# Mutational analysis of an antibody Fv against a molybdopterin synthase sulfur carrier subunit

Target, the molybdopterin synthase sulfur carrier subunit from the FCB group: MKLRVLFFAACREITGTRELEIEVADGSNVGDLRRDLGERFPALKRMGSALSAAVNADYCGDSVVLVEGDEVSFLPPVSGG

Starting Fv: VH: EVQLVESGGGLIQPGGSLRLSCAASGLTFSNRAISWVRQAPGKGLEWVSVIFARDNTHYADSVKGRFTISRDNSKNTLYLQMNSLRAEDTAVYYCARFRSDFDSWGQGTLVTVSS VL: DIQMTQSPSSLSASVGDRVTITCQASQDILDALNWYQQKPGKAPKLLIYDATTLKTGVPSRFSGSGSGTDFTFTISSLQPEDIATYYCQQSFIRSRTFGQGTRLEIK

Predicted complex (target, then binder):
Amino acid sequence: MKLRVLFFAACREITGTRELEIEVADGSNVGDLRRDLGERFPALKRMGSALSAAVNADYCGDSVVLVEGDEVSFLPPVSGG
Amino acid sequence: EVQLVESGGGLIQPGGSLRLSCAASGLTFSNRAISWVRQAPGKGLEWVSVIFARDNTHYADSVKGRFTISRDNSKNTLYLQMNSLRAEDTAVYYCARFRSDFDSWGQGTLVTVSS
Amino acid sequence: DIQMTQSPSSLSASVGDRVTITCQASQDILDALNWYQQKPGKAPKLLIYDATTLKTGVPSRFSGSGSGTDFTFTISSLQPEDIATYYCQQSFIRSRTFGQGTRLEIK
Repeated sequence: MKLRVLFFAACREITGTRELEIEVADGSNVGDLRRDLGERFPALKRMGSALSAAVNADYCGDSVVLVEGDEVSFLPPVSGG
Repeated sequence: EVQLVESGGGLIQPGGSLRLSCAASGLTFSNRAISWVRQAPGKGLEWVSVIFARDNTHYADSVKGRFTISRDNSKNTLYLQMNSLRAEDTAVYYCARFRSDFDSWGQGTLVTVSS
Repeated sequence: DIQMTQSPSSLSASVGDRVTITCQASQDILDALNWYQQKPGKAPKLLIYDATTLKTGVPSRFSGSGSGTDFTFTISSLQPEDIATYYCQQSFIRSRTFGQGTRLEIK
């Protein structure tokens, strides 16, 4: 299945793009996608659990199952102050 | 080229209902976030609603519970169902796709809510 | 909803002046901020996205800066064709809210 991944701020700098189309196995969840992206972009992997995810503009955990056409965002930590 | 055409605007009494449509060409709605934005005469832009690929939606507080955004992927068409209309809903309504390097706006359709 | 507060509401400046408009978000939106130009009777036109990136074809006199909650839009040398209303707009999460706008006029 094909997904759109959006990158913000530091994630955009790491990946060199604001948006990426990626193909993942059917039935993959956010955690699987995070792992696949971490293999492709080692600096994303190093951010680990500090990297938040959202599916279709809603924050989510890694267990959320993805479907074709989903828009997934990976967000670096927001500043508390 | 992407083209968005709004329709369904008109004059309606307070408390009435109206459905706006936005037809697209050169763009497929089924895998994109699409928004409604409105502008009251002489006023600023106000985001109204957005729909995403799984039909998950978000609404401005001013329209929650009264407006429903939806789409028909077979017709490549976006809808805004507006219920319990109020005078403050009077505006030109645009459909718009927000991509940072690609923005697309329609020409707008006027909704006037008055007695 | 994320509130976007623009300042000033209106501004008069002379051709050649540096113009600065600010926008403040009610929460951290990273760099997910756009700047639009709107001329009367026209749909808005995107100038800057991701807070600092000029859209292709936009003159280099336009610039944006900031991240987090505080953002700035600058016209380095105002031209007559820059007369418009300018809006900031966040595209962070859930909503796509706009600032109230800044009307720019020539003195």

Residues are numbered sequentially along each chain. Antibody residues are marked HC (heavy chain) or LC (light chain), and unmarked residues belong to the target.

The site combined a basic patch (Arg4, Arg12 and Arg18, beside Glu19), a hydrophobic surface (Phe8, Leu75, Pro76 and Val78) and acidic loops around Asp58 and Asp70. All structures were modeled, so every effect on binding is a prediction rather than a measurement. Each design was built on and compared with the reference, the best design up to that point.

## HC F52D and LC D31I

With HC F52D and LC D31I, predicted binding was far weaker than for the starting Fv. HC Phe52 in CDR-H2 had rested against Asn56 and Ala57, while LC Asp31 in CDR-L1 had formed a salt bridge with Arg12 and a hydrogen bond to the Ala9 backbone. The mutant could not be placed reliably, but losing either the ring or the carboxylate may have been costly.

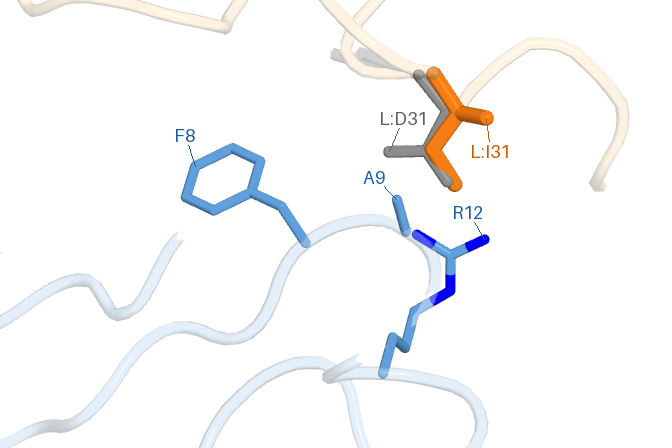
LC D31I overlaid on the reference pose, with the old side chain in gray, the new one in orange and target Phe8, Ala9 and Arg12 in blue. These views use one predicted model apiece and draw its polar contacts as dashes; a bond that most other predictions lack is treated as absent in the text.

## HC N31S and LC D28E, L30I, R94T

Combining HC N31S with LC D28E, L30I and R94T was predicted to be highly damaging. In the reference, HC Asn31 bonded to Arg4 through its backbone, LC Asp28 bonded to Ser79, and LC Leu30 covered Leu75, Pro76 and Val78. LC Arg94 in CDR-L3 paired with Asp58 and shared a main-chain hydrogen bond with Ala57. No dependable complex emerged to show which change mattered.

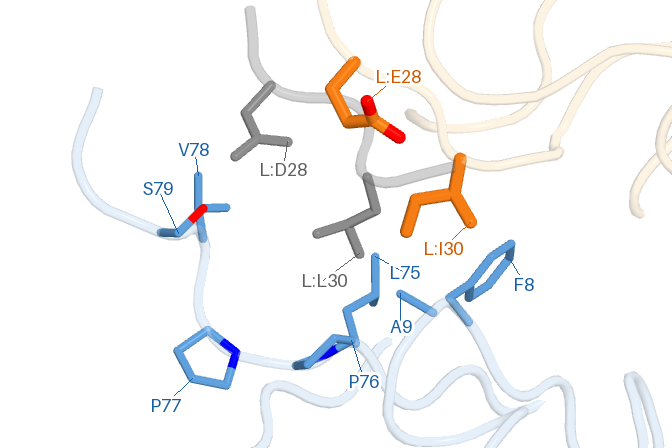
LC L30I and D28E near target Leu75, Pro76, Val78 and Ser79.

## HC R32N, N56D

HC R32N and N56D lowered predicted affinity. In CDR-H1, HC Asn32 gave up the arginine's salt bridge to Glu19, and in CDR-H2, HC Asp56 lost a hydrogen bond to the backbone of target Asn56. HC His58 also released Asp58. These losses apparently outweighed any relief from removing a positive charge beside Arg4.

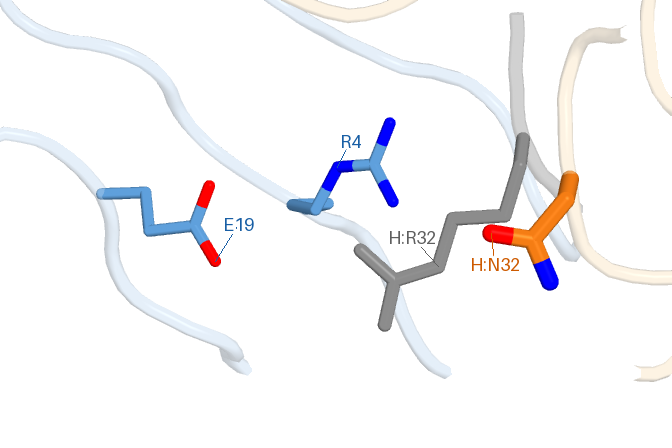
HC R32N with target Arg4 and Glu19.

## HC N56K, S100R

The design carrying HC N56K and S100R came out ahead in the prediction and became the reference. HC Lys56 traded the bond to the Asn56 backbone for a salt bridge with Asp58. In CDR-H3, where serine had bonded to Arg18, HC Arg100 stretched across Leu6, Phe8 and Arg18 and bonded to the Phe7 and Arg18 backbones, although it approached the like-charged Arg12. Better charge pairing, broader packing or both could explain the gain.

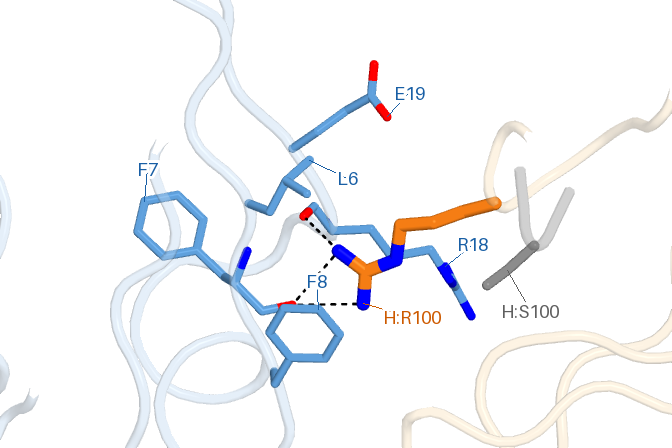
HC S100R among target Leu6, Phe7, Phe8 and Arg18.

## HC A33Y, R99Y and LC D31Q, R94L

Predicted affinity was much lower with HC A33Y and R99Y plus LC D31Q and R94L. HC Ala33 had only grazed Glu71, but HC Arg99, LC Asp31 and LC Arg94 had paired with Glu19, Arg12 and Asp58, respectively. Neutral side chains cannot form those salt bridges, a plausible cause, although the mutant's binding mode remained uncertain.

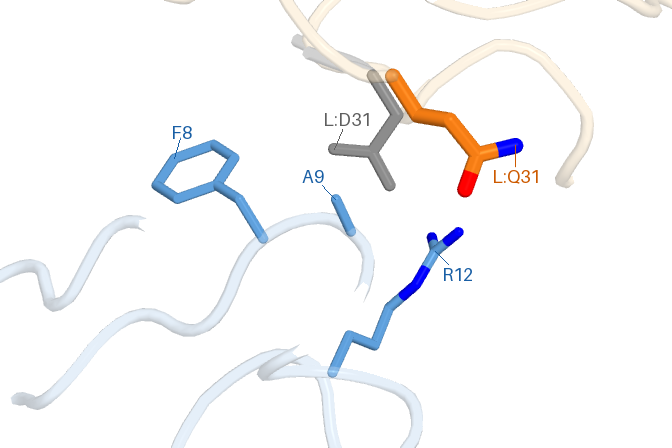
LC D31Q overlaid on the reference pose, beside target Ala9 and Arg12.

## LC D28E, R94T

LC D28E and R94T, this time without other mutations, again made predicted binding far weaker. They replaced the residues that had held Ser79 and the Ala57–Asp58 segment, and no reliable pose resulted. This pair was therefore enough for a large penalty.

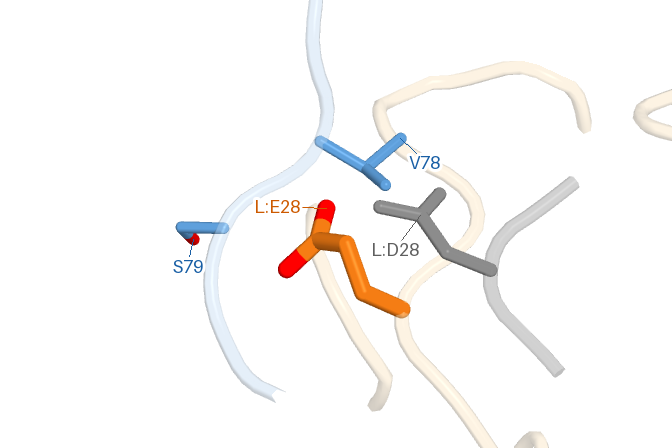
LC D28E beside target Val78 and Ser79.

## LC D28E, R94Y

Pairing LC D28E with R94Y also left the design far behind in the prediction. LC Glu28 still touched Val78 but no longer bonded to Ser79, suggesting that its extra methylene misplaced the carboxylate. LC Tyr94 lay against Ala57 without the main-chain bond or the Asp58 salt bridge.

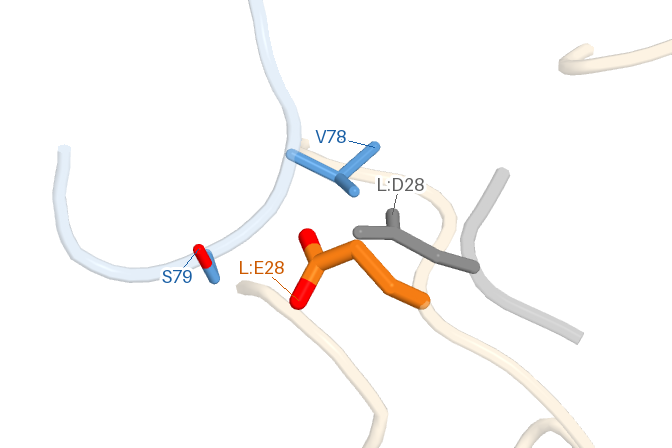
Target Val78 and Ser79 around LC D28E.

## HC F52L, R100A and LC F92L, R94K

Together, HC F52L and R100A and LC F92L and R94K were predicted to be severely damaging. HC Leu52 lost most of the ring's packing against Asn56, Ala57 and Glu71, and HC Ala100 kept only a glancing contact with Arg18. LC Leu92 still met Leu75. LC Lys94 preserved the Asp58 salt bridge but not the Ala57 bond, hinting that charge alone did not reproduce arginine's fit.

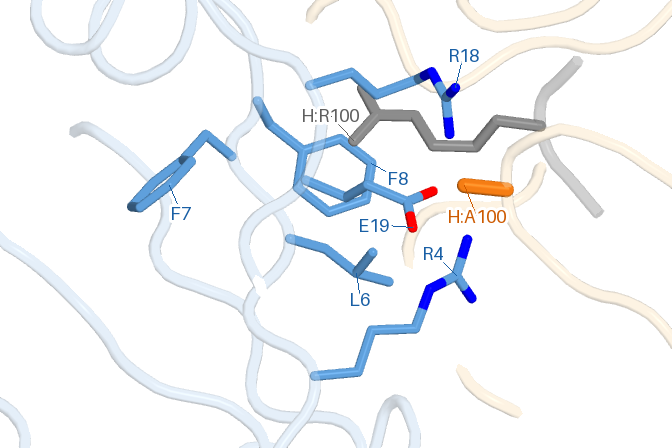
HC R100A with target Leu6, Phe7, Phe8 and Arg18.

## HC R99E and LC S91W

Predicted binding was stronger with HC R99E and LC S91W, and both were carried forward. LC Ser91 in CDR-L3 had made no persistent contact, whereas tryptophan reached Phe8 and Arg18, an aromatic ring and a cation that both suit an indole. HC Glu99 lost the Glu19 salt bridge and scarcely met Arg4, but removed the like-charge pairing there. LC Asp31 also gained a salt bridge to Arg18, while HC Arg100 withdrew from Phe8. Either mutation may have driven the improvement.

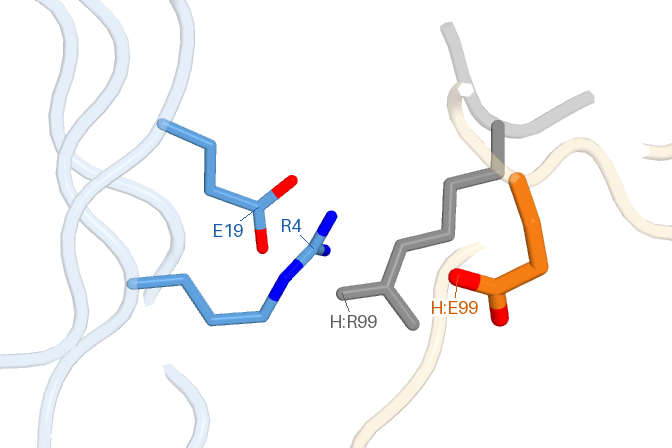
HC R99E near target Arg4 and Glu19.

## HC E99R and LC R94Y

The reversion HC E99R, combined with LC R94Y, gave lower predicted affinity. HC Arg99 recovered its salt bridge to Glu19 along with its unfavorable proximity to Arg4. LC Tyr94 merely brushed Ala57 and lost the link to Asp58, a loss that the restored bridge seemingly did not offset.

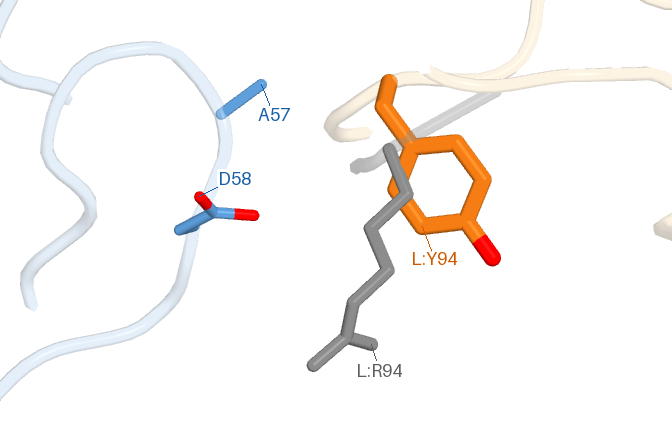
LC R94Y with target Ala57 and Asp58.

## HC R54E, R100K and LC D31N, R94Y

A design with HC R54E and R100K and LC D31N and R94Y fell far behind in the prediction. Its placement was too uncertain to assign contacts. HC Arg54 had paired with Asp70, which glutamate would probably repel, and HC Arg100 had leaned on Arg18. The LC mutations removed the charges that had engaged Arg12, Arg18 and Asp58.

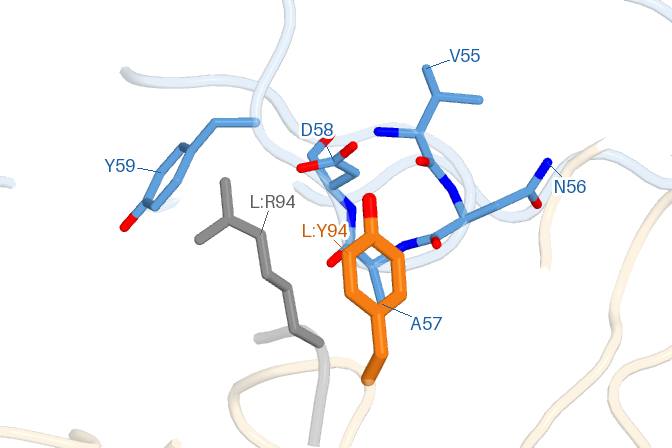
LC R94Y overlaid on the reference pose, along target Val55 to Tyr59.

## LC W91G, I93T

LC W91G and I93T greatly weakened predicted binding. LC Gly91 had no side chain to replace the indole against Phe8 and Arg18, and LC Thr93 lost isoleucine's contacts with Ala57 and Tyr59. Reduced nonpolar packing by CDR-L3 was the likely cause.

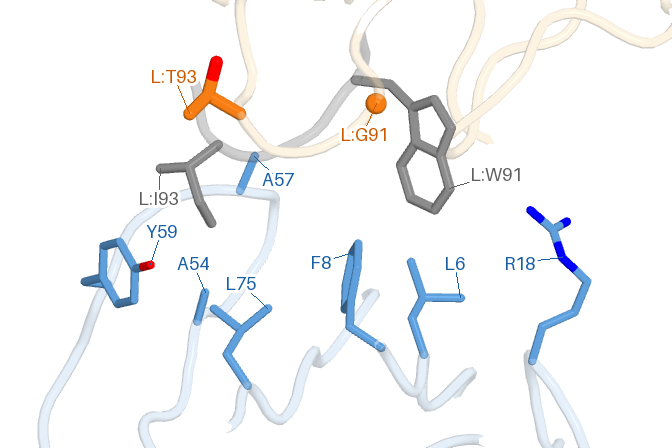
LC W91G and I93T with target Phe8, Arg18, Ala57 and Tyr59.

## LC W91L, R94Y

The combination of LC W91L and R94Y was predicted to be damaging. LC Leu91 did not hold Phe8 or Arg18, and LC Tyr94 again lacked the bonds to Ala57 and Asp58. HC Arg100 returned to Phe8, suggesting that it and the tryptophan had competed for that surface.

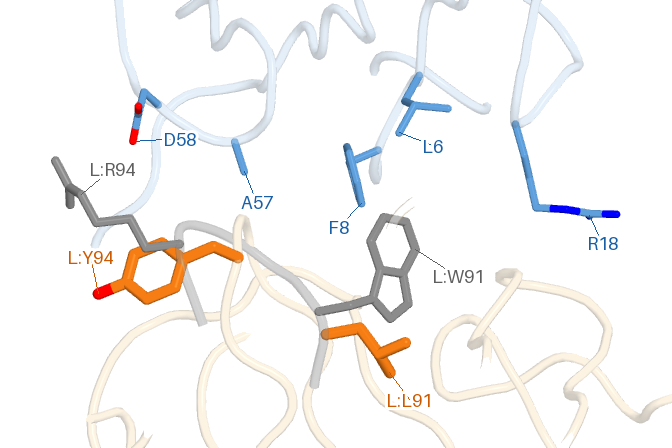
LC W91L and R94Y near target Phe8, Arg18, Ala57 and Asp58.

## HC A33S, A53N, R100P and LC F92L

Predicted affinity was higher with HC A33S, A53N and R100P plus LC F92L, and this design became the reference. HC Asn53 in CDR-H2 kept alanine's contacts with Asn56 and Gly69 and added hydrogen bonds to Asp70 and the Glu68 backbone. HC Pro100 still rested on Arg18, LC Leu92 retained Phe8 and Leu75 but left Val78, and HC Ser33 made no lasting contact. The new bonds offered the clearest explanation, although HC A53N was not tested alone.

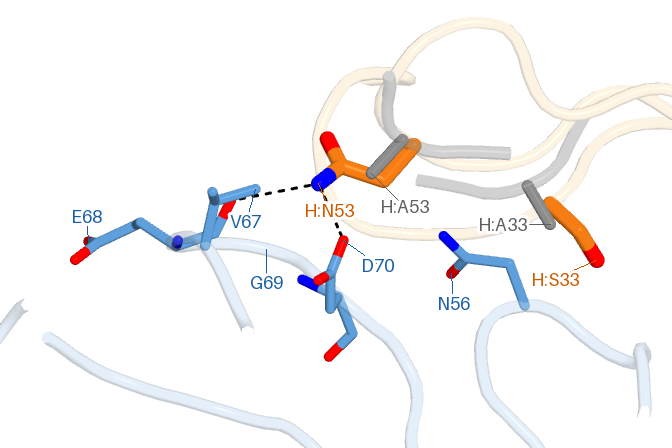
HC A53N and A33S with target Asn56, Glu68, Gly69 and Asp70.

## LC D31S, R96K

With LC D31S and R96K, predicted binding was much weaker, and the reference was retained. LC Ser31 lost both the Arg12 salt bridge and the bond to the Ala9 backbone. LC Arg96 had only skimmed Ala57, and lysine made no consistent contact, so the missing aspartate was the more probable cause.

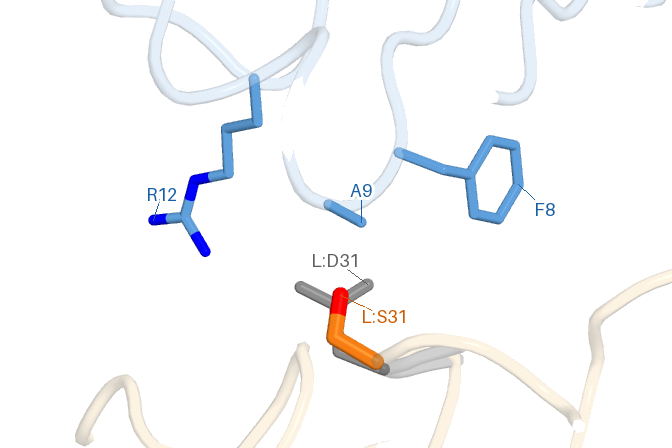
LC D31S beside target Phe8, Ala9 and Arg12.

## Retained mutations and preferences of the site

The best design carried HC A33S, A53N, N56K, R99E and S100P with LC S91W and F92L, and its predicted affinity was far higher than that of the starting Fv.

Final Fv: VH: EVQLVESGGGLIQPGGSLRLSCAASGLTFSNRSISWVRQAPGKGLEWVSVIFNRDKTHYADSVKGRFTISRDNSKNTLYLQMNSLRAEDTAVYYCARFEPDFDSWGQGTLVTVSS VL: DIQMTQSPSSLSASVGDRVTITCQASQDILDALNWYQQKPGKAPKLLIYDATTLKTGVPSRFSGSGSGTDFTFTISSLQPEDIATYYCQQWLIRSRTFGQGTRLEIK

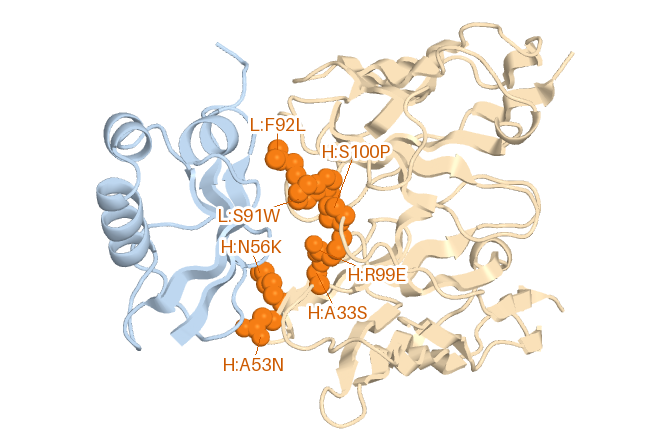
The final complex, with the target in pale blue, the Fv in pale orange and side chains that differ from the start as orange spheres.

The predictions favored matching each patch in kind, although no mutation was tested singly. The basic patch suited carboxylates: LC Asp31 at Arg12, LC Asp50 at Arg12 and Arg18, and HC Glu99, which paired with Arg4 in the final complex. Acidic residues suited cations, with HC Lys56 and LC Arg94 at Asp58, HC Arg54 at Asp70 and HC Arg32 at Glu19. Short polar side chains, HC Asn53 and LC Asp28, supplied hydrogen bonds to target loops.

Nonpolar bulk was favored at LC Leu30, LC Trp91, LC Leu92 and LC Ile93, over Phe8, Leu75 and their neighbors, and at HC Phe52 against Asn56 and Ala57. HC position 100 did not need a charge once LC Trp91 was present. The predictions argued against shrinking LC Trp91 or HC Phe52, and most consistently against replacing LC Asp31 or LC Arg94, since every design that altered either came out behind.